The starting design is an 82-residue minibinder modelled against a glutaredoxin domain-containing protein from Oomycota. All structures and binding outcomes described here are computed from models of the complex, not measured.

Target sequence: MVSAKESVEAQVAAAPVGVYSKTYCPHSTATKMLLTQLGVRYKVVELDQIPDGSEQQHALEQLTEQKTVPNVFVWGKSIGGNADVQDLHKDGKLEPLLKQHGGL

Starting design: SESAFVRIAKRAAERFGVEDPEELAEEFMREIARKHGISEEELDRDYAGGYDYDENDETMVALFLRIMGPDFMRLIRRLLAR

The binder gathers H36, I38, L43, D46, I67 and M68 around target Y24, with D46 also hydrogen bonding to it. Binder Y47, M60, L63 and I67 rest on target P26, while E42 and D46 form salt bridges with target K22. Binder Y47 and G49 make backbone hydrogen bonds with target H27. Farther out, binder R66 meets target M33, and binder Y53 lies against target A83 and Q86.

Each trial makes several swaps in the binder and is compared with the parent, the best design so far.

## Trial 1

Consider I38F/A48V/I67L. It is predicted to hurt binding greatly. In the parent, both binder isoleucines pack against target Y24, and I67 also reaches P26 and T29. Reshaping two neighbours of one ring may spoil their fit, but the variant has no reliable pose to confirm this.

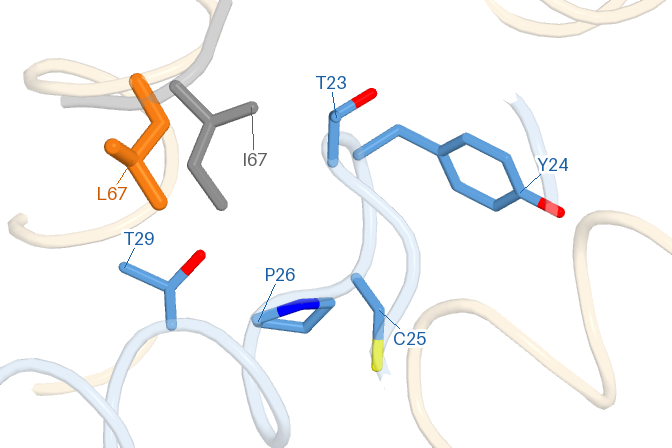
I67L, laid onto the parent's pose, near target Y24, P26 and T29, with the old side chain gray, the new one orange and target residues blue. Dashes in these pictures mark polar contacts in a single prediction; the text counts only contacts that most of the models share.

## Trial 2

Judged against the parent, H36T/L43I/L63Y/I67T gives much weaker predicted binding. Binder T36 leaves target Y24 for D48, and T67 keeps only target T29, losing Y24 and P26. Binder I43 stays on Y24, and the larger Y63 extends from target P26 to A30 and M33. That extra reach may not offset the thinner cover on Y24.

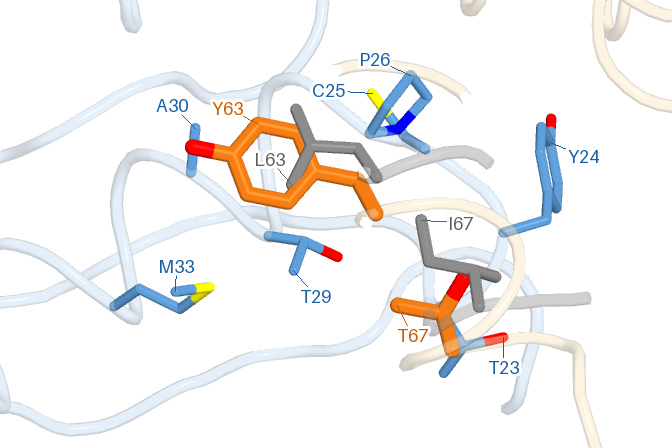
L63Y and I67T with target Y24, P26, T29, A30 and M33.

## Trial 3

Should I38Q/Y47K/A48L be adopted, the target is expected to be held far more weakly. No dependable pose emerges. The swaps put a polar amide where binder I38 meets target Y24 and a flexible, charged chain where binder Y47 meets target P26, plausibly poor matches for two rings.

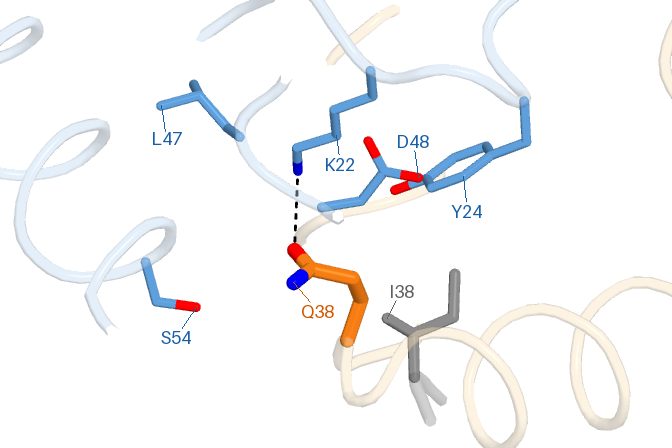
I38Q with target K22, Y24 and D48.

## Trial 4

When modelled, D46E/E55R/R66E comes out ahead of the parent. One methylene longer, binder E46 keeps the salt bridge to target K22 and adds packing on C25, though it gives up the hydrogen bond to Y24. Binder E66 still lies on target M33, and position 55 has no lasting contact before or after.

Target H27 trades its backbone hydrogen bond with binder Y47 for one with A48, and gains packing and a hydrogen bond from binder Y51. Glutamate's reach may underlie the gain, although no swap is isolated. All three are carried forward in the new parent.

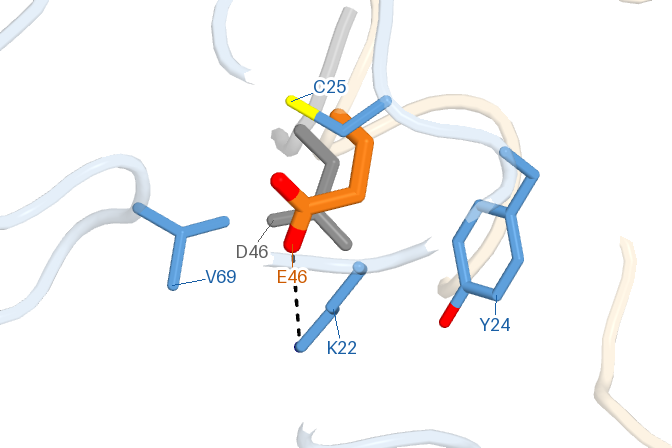
D46E with target K22, Y24 and C25.

## Trial 5

Take E40V/E46D/A48R next. It is predicted to hurt binding. Binder D46 recovers the hydrogen bond to target Y24 but loses C25, while position 40 stays off the interface. Binder R48 only grazes target H27, where alanine had a backbone hydrogen bond, and binder Y51 lets go of H27 too. Reversing these recent gains probably explains the decline.

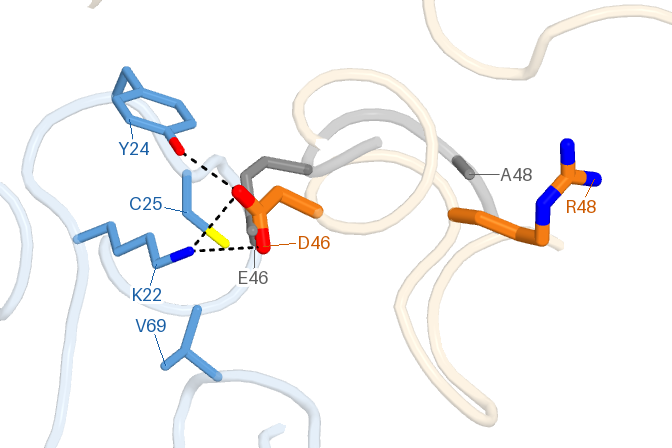
E46D and A48R with target K22, Y24 and C25.

## Trial 6

Relative to the parent, I38M/E46D/Y47F/I67T sharply lowers predicted binding. Binder F47 still covers target P26 but, lacking the hydroxyl, loses the hydrogen bond to the backbone of Y24. Binder M38 stays on Y24, D46 loses target C25, and T67 leaves P26 while hydrogen bonding to target T29. Binder A48 and Y51 also lose hydrogen bonds, so the cost appears widely spread.

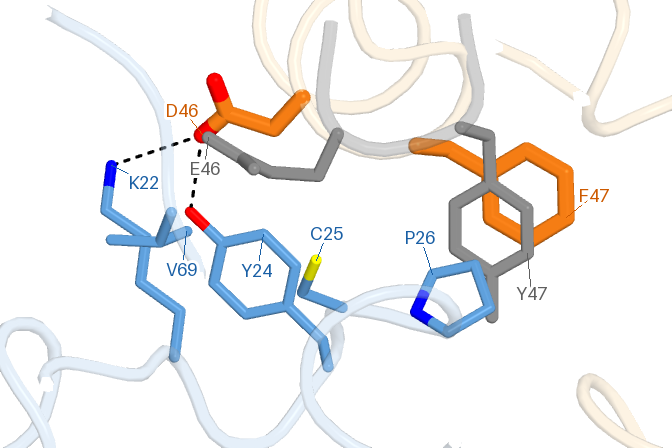
E46D and Y47F with target K22, Y24, C25 and P26.

## Trial 7

With H36Y/I38F/G50L/L63F, the predicted hold on the target is far weaker. Every swap adds bulk: binder positions 36 and 38 border target Y24, position 50 skims H27, and position 63 sits on P26 and A30. Crowding is a reasonable guess, though the variant cannot be placed with confidence.

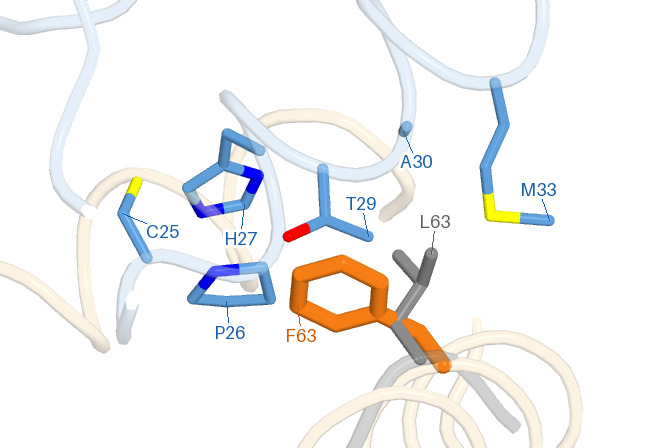
L63F, laid onto the parent's pose, near target P26, T29 and A30.

## Trial 8

If tested, H36F/A48S/L63V/E66V is expected to fall well behind the parent. Binder F36 keeps target Y24, but S48 loses the backbone hydrogen bond to H27. The shorter V63 exchanges target A30 for T29, and V66 no longer reaches M33. Binder Y47 and Y51 lose hydrogen bonds as well, suggesting a general loosening.

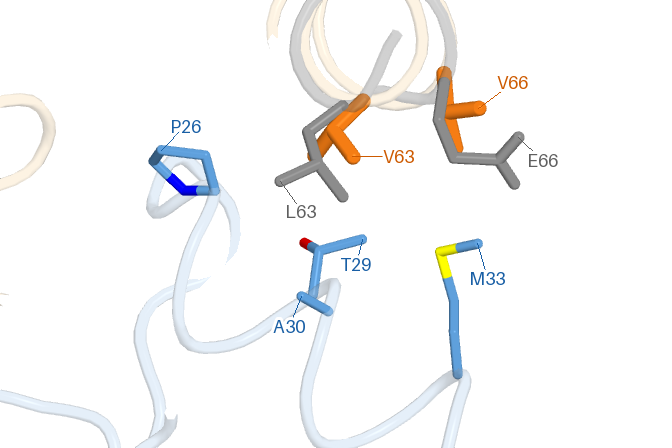
L63V and E66V with target P26, T29, A30 and M33.

## Trial 9

Now consider L43V/Y47F/A48M/L63Q. It does substantial harm to predicted binding and leaves the pose uncertain. The swaps shorten a binder side chain on target Y24, remove the hydroxyl that bonds to its backbone, add bulk beside target H27 and bring an amide against P26. Any of these could contribute.

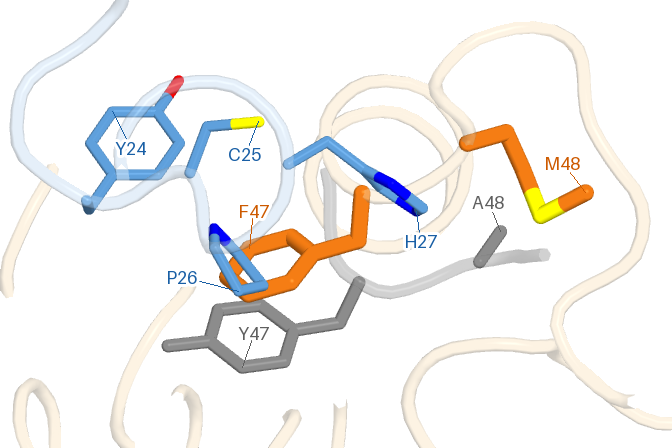
Y47F and A48M with target Y24, P26 and H27.

## Trial 10

Judged against the parent, E46D/L63V/E66M/I67L gives much poorer predicted binding. Binder D46 loses target C25, V63 loses A30, and M66 only brushes T29 and M33. Binder L67 retains target T29 but neither Y24 nor P26. A new salt bridge from binder R55 to target D87 apparently cannot make up for this and for the loss of binder Y51's hydrogen bonds to H27 and N82.

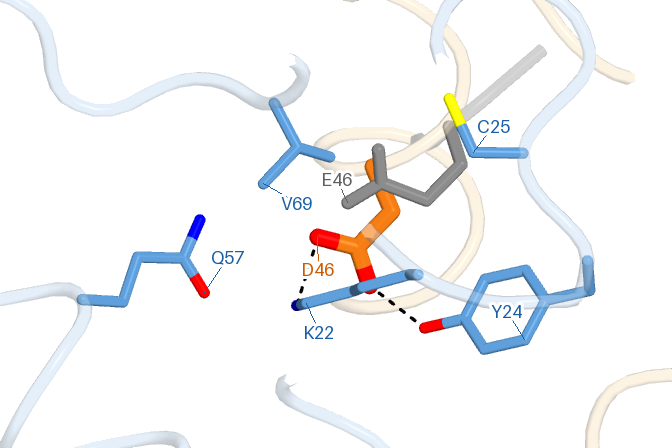
E46D with target K22, Y24 and C25.

## Trial 11

Should I38V/E46D/R55Y be adopted, the target is predicted to be held more weakly. Binder Y55 packs against target H27 and A30 and hydrogen bonds to N82, where arginine had no steady partner. Binder V38 keeps target Y24. However, D46 again loses target C25, and the hydrogen bonds from binder Y47 to Y24 and from A48 and Y51 to H27 disappear. These losses may mask a useful tyrosine.

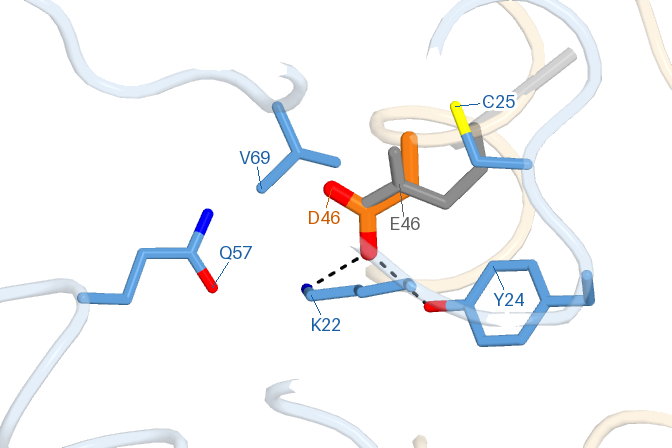
E46D with target K22, Y24 and C25.

## Trial 12

When modelled, E42Y/G50T/Y51L/I67Y lands far behind the parent, with no trustworthy pose. Leucine cannot reproduce the hydrogen bonds of binder Y51 to target H27 and N82. A tyrosine at binder position 67 may also be too large for the space beside target Y24, P26 and T29.

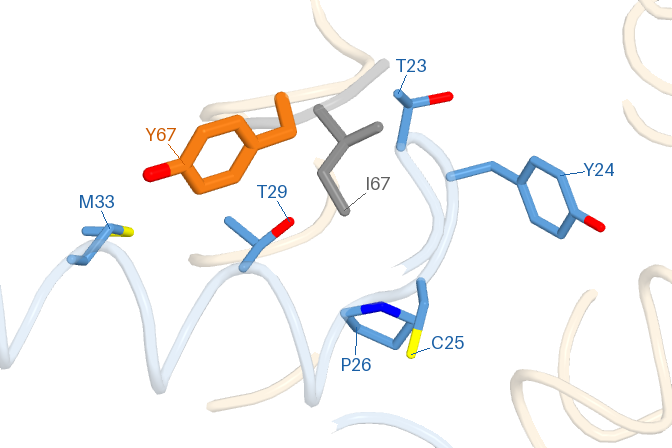
I67Y, laid onto the parent's pose, near target Y24, P26 and T29.

## Trial 13

Consider E2N/R55Y/I67A/M68L. It is predicted to help binding. Binder Y55 again lies on target H27 and A30 and hydrogen bonds to N82, this time with E46 present. Binder L68 keeps target Y24, the small A67 touches only T29, and N2 is off the interface.

Binder Y51 gives up its hydrogen bonds to target H27 and N82 for one to the backbone of V69, and packs on target T68. Binder A48 loses its bond to H27, while H36 gains one to target D48. The added tyrosine and the rearranged loop plausibly outweigh the packing lost at position 67, though the credit cannot be divided. All four swaps pass into the new parent.

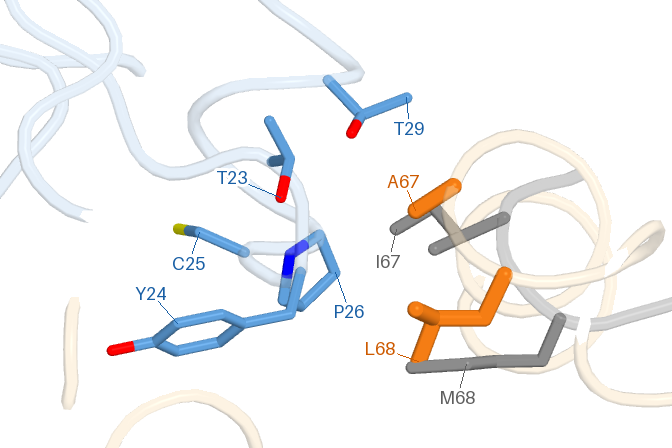
I67A and M68L with target Y24, P26 and T29.

## Trial 14

Compared with the parent, I38G/L43D/Y47V/Y55E greatly reduces predicted binding. No pose is well supported, but the likely problem is lost nonpolar surface. Binder I38 and L43, both on target Y24, give way to glycine and a carboxylate, and the binder tyrosines covering target P26 and H27 are removed.

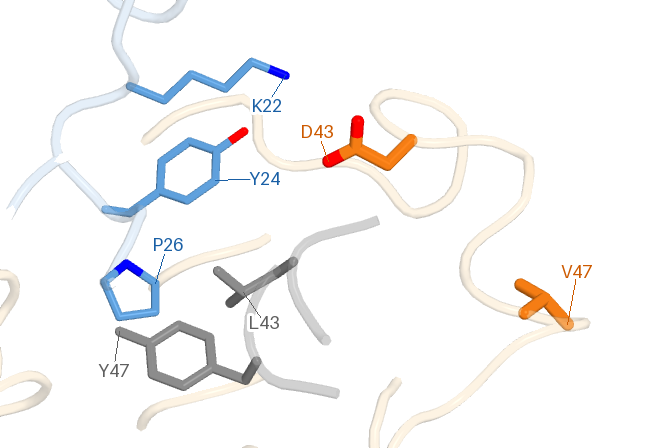
L43D and Y47V, laid onto the parent's pose, near target K22, Y24 and P26.

## Trial 15

With E46R/Y47V/D52E/L68A, the target is expected to be held far more loosely, and the pose is unresolved. Arginine at binder position 46 would face target K22 with a like charge, while V47 and A68 offer less to P26 and Y24. In the parent, binder D52 hydrogen bonds to the backbone of target N82 and A83, a geometry that a longer glutamate may miss.

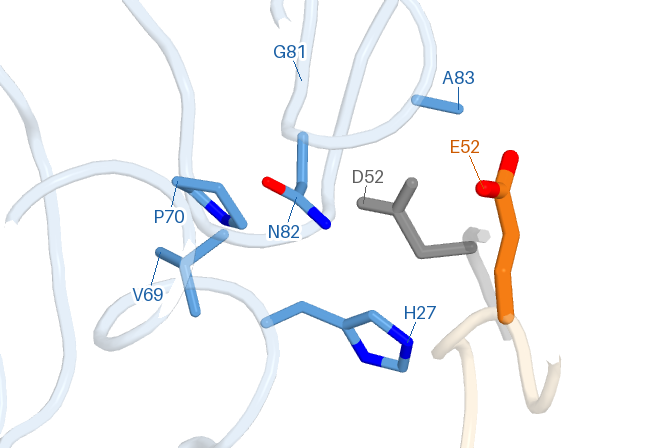
D52E with target H27, N82 and A83.

## Trial 16

If tested, L24F/G50D/E66G is predicted to trail the parent. Binder positions 24 and 50 have no regular target contact before or after. Binder E66 packs on target T29 and M33, whereas glycine only skims T29 and may destabilize its own helix. Binder A67 gains target Y24, but Y51 loses its bond to the V69 backbone. The two losses offer a plausible explanation.

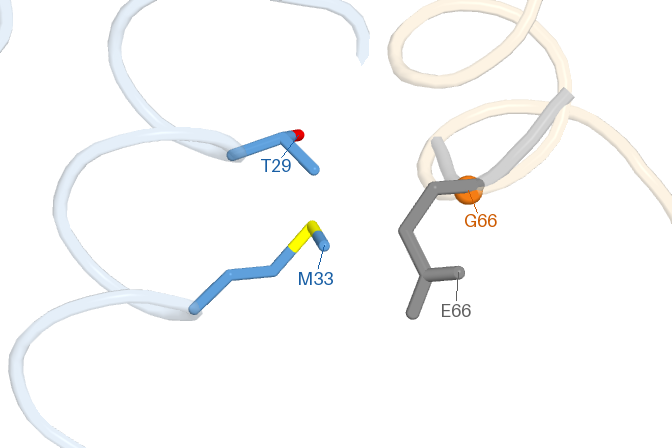
E66G with target T29 and M33.

## Trial 17

Take I32N/E46M/D52M. It is predicted to hurt binding severely. Binder I32 has only marginal contact with target Y24, so the two lost carboxylates are the likelier cause. Methionine can neither form a salt bridge with target K22 nor replace aspartate's hydrogen bonds to N82 and A83. Without a credible pose, this remains an inference.

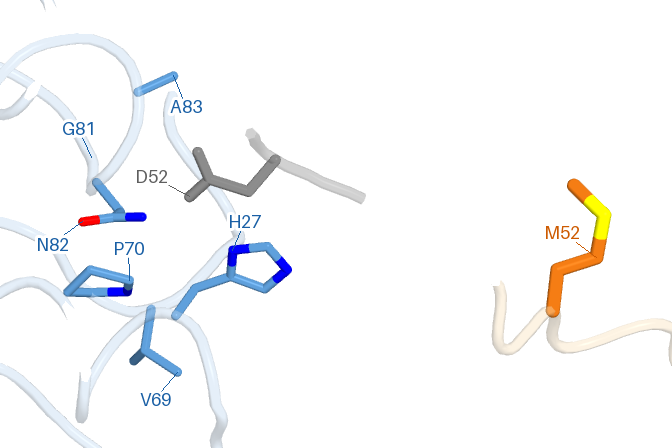
D52M, laid onto the parent's pose, near target H27, N82 and A83.

## Trial 18

Judged against the parent, I38G/Y47V/A67N gives far weaker predicted binding. Binder G38 loses target Y24, and V47 keeps P26 but not the hydrogen bond to the Y24 backbone. Binder E46 also slips off Y24 and C25. Binder N67 stays on target T29 and adds a hydrogen bond to the T23 backbone, which seems too little to compensate.

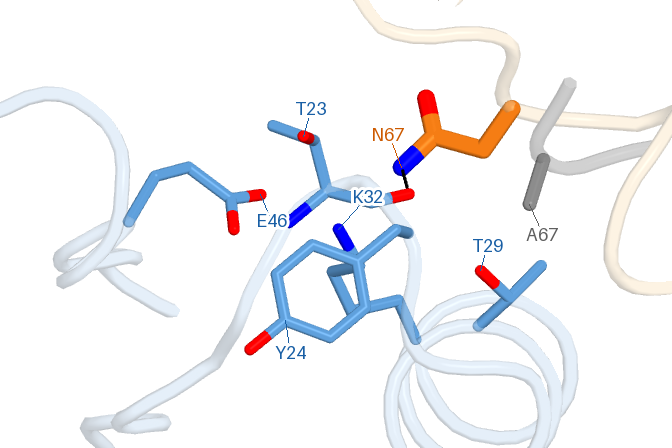
A67N with target T23, Y24 and T29.

## The best design

The design from trial 13 is the best overall, with a confidently modelled interface and much stronger predicted binding than the start. Its net swaps are E2N/D46E/E55Y/R66E/I67A/M68L.

Final design: SNSAFVRIAKRAAERFGVEDPEELAEEFMREIARKHGISEEELDREYAGGYDYDYNDETMVALFLEALGPDFMRLIRRLLAR

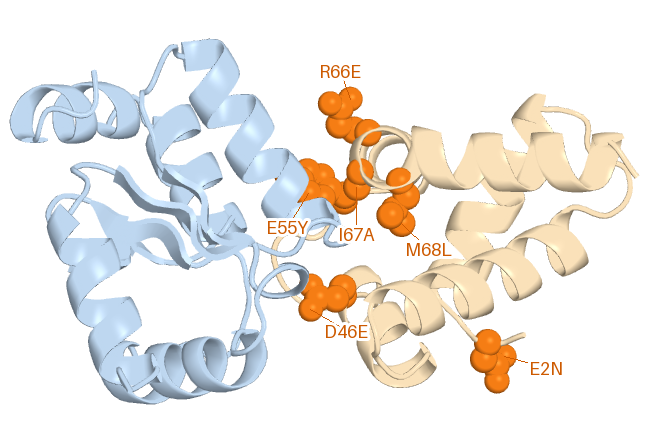
The whole final complex, with the target pale blue, the binder pale orange and side chains that differ from the start as orange spheres.

## What the target wants

Because swaps always come in groups, these preferences are inferred from recurring patterns.

The predictions favor close, largely nonpolar packing around target Y24 and P26. Binder H36, I38, L43 and L68 surround the first ring, and M60 and L63 cover the second. Binder Y47 links the two, resting on P26 and hydrogen bonding to the Y24 backbone. Every variant that replaces Y47 or L63 fares far worse.

They also favor two binder acids of specific length. Glutamate at 46 pairs with target K22 while reaching C25, and aspartate at 52 bonds to the backbone of target N82 and A83. Tyrosines suit the surrounding loop, where they can both pack and hydrogen bond: binder Y51 engages target H27, T68 and V69, and Y55 engages H27, A30 and N82, although Y55 does not guarantee a gain. At the edge, binder E66 is long enough to reach target T29 and M33, and alanine suffices at 67.

The predictions argue against glycine or added aromatic bulk at binder position 38, charge at 43, larger side chains at 48, and a shortened, neutral or positive residue at 46. They favor keeping the cover on target Y24 and P26 intact while extending contacts toward H27 and N82.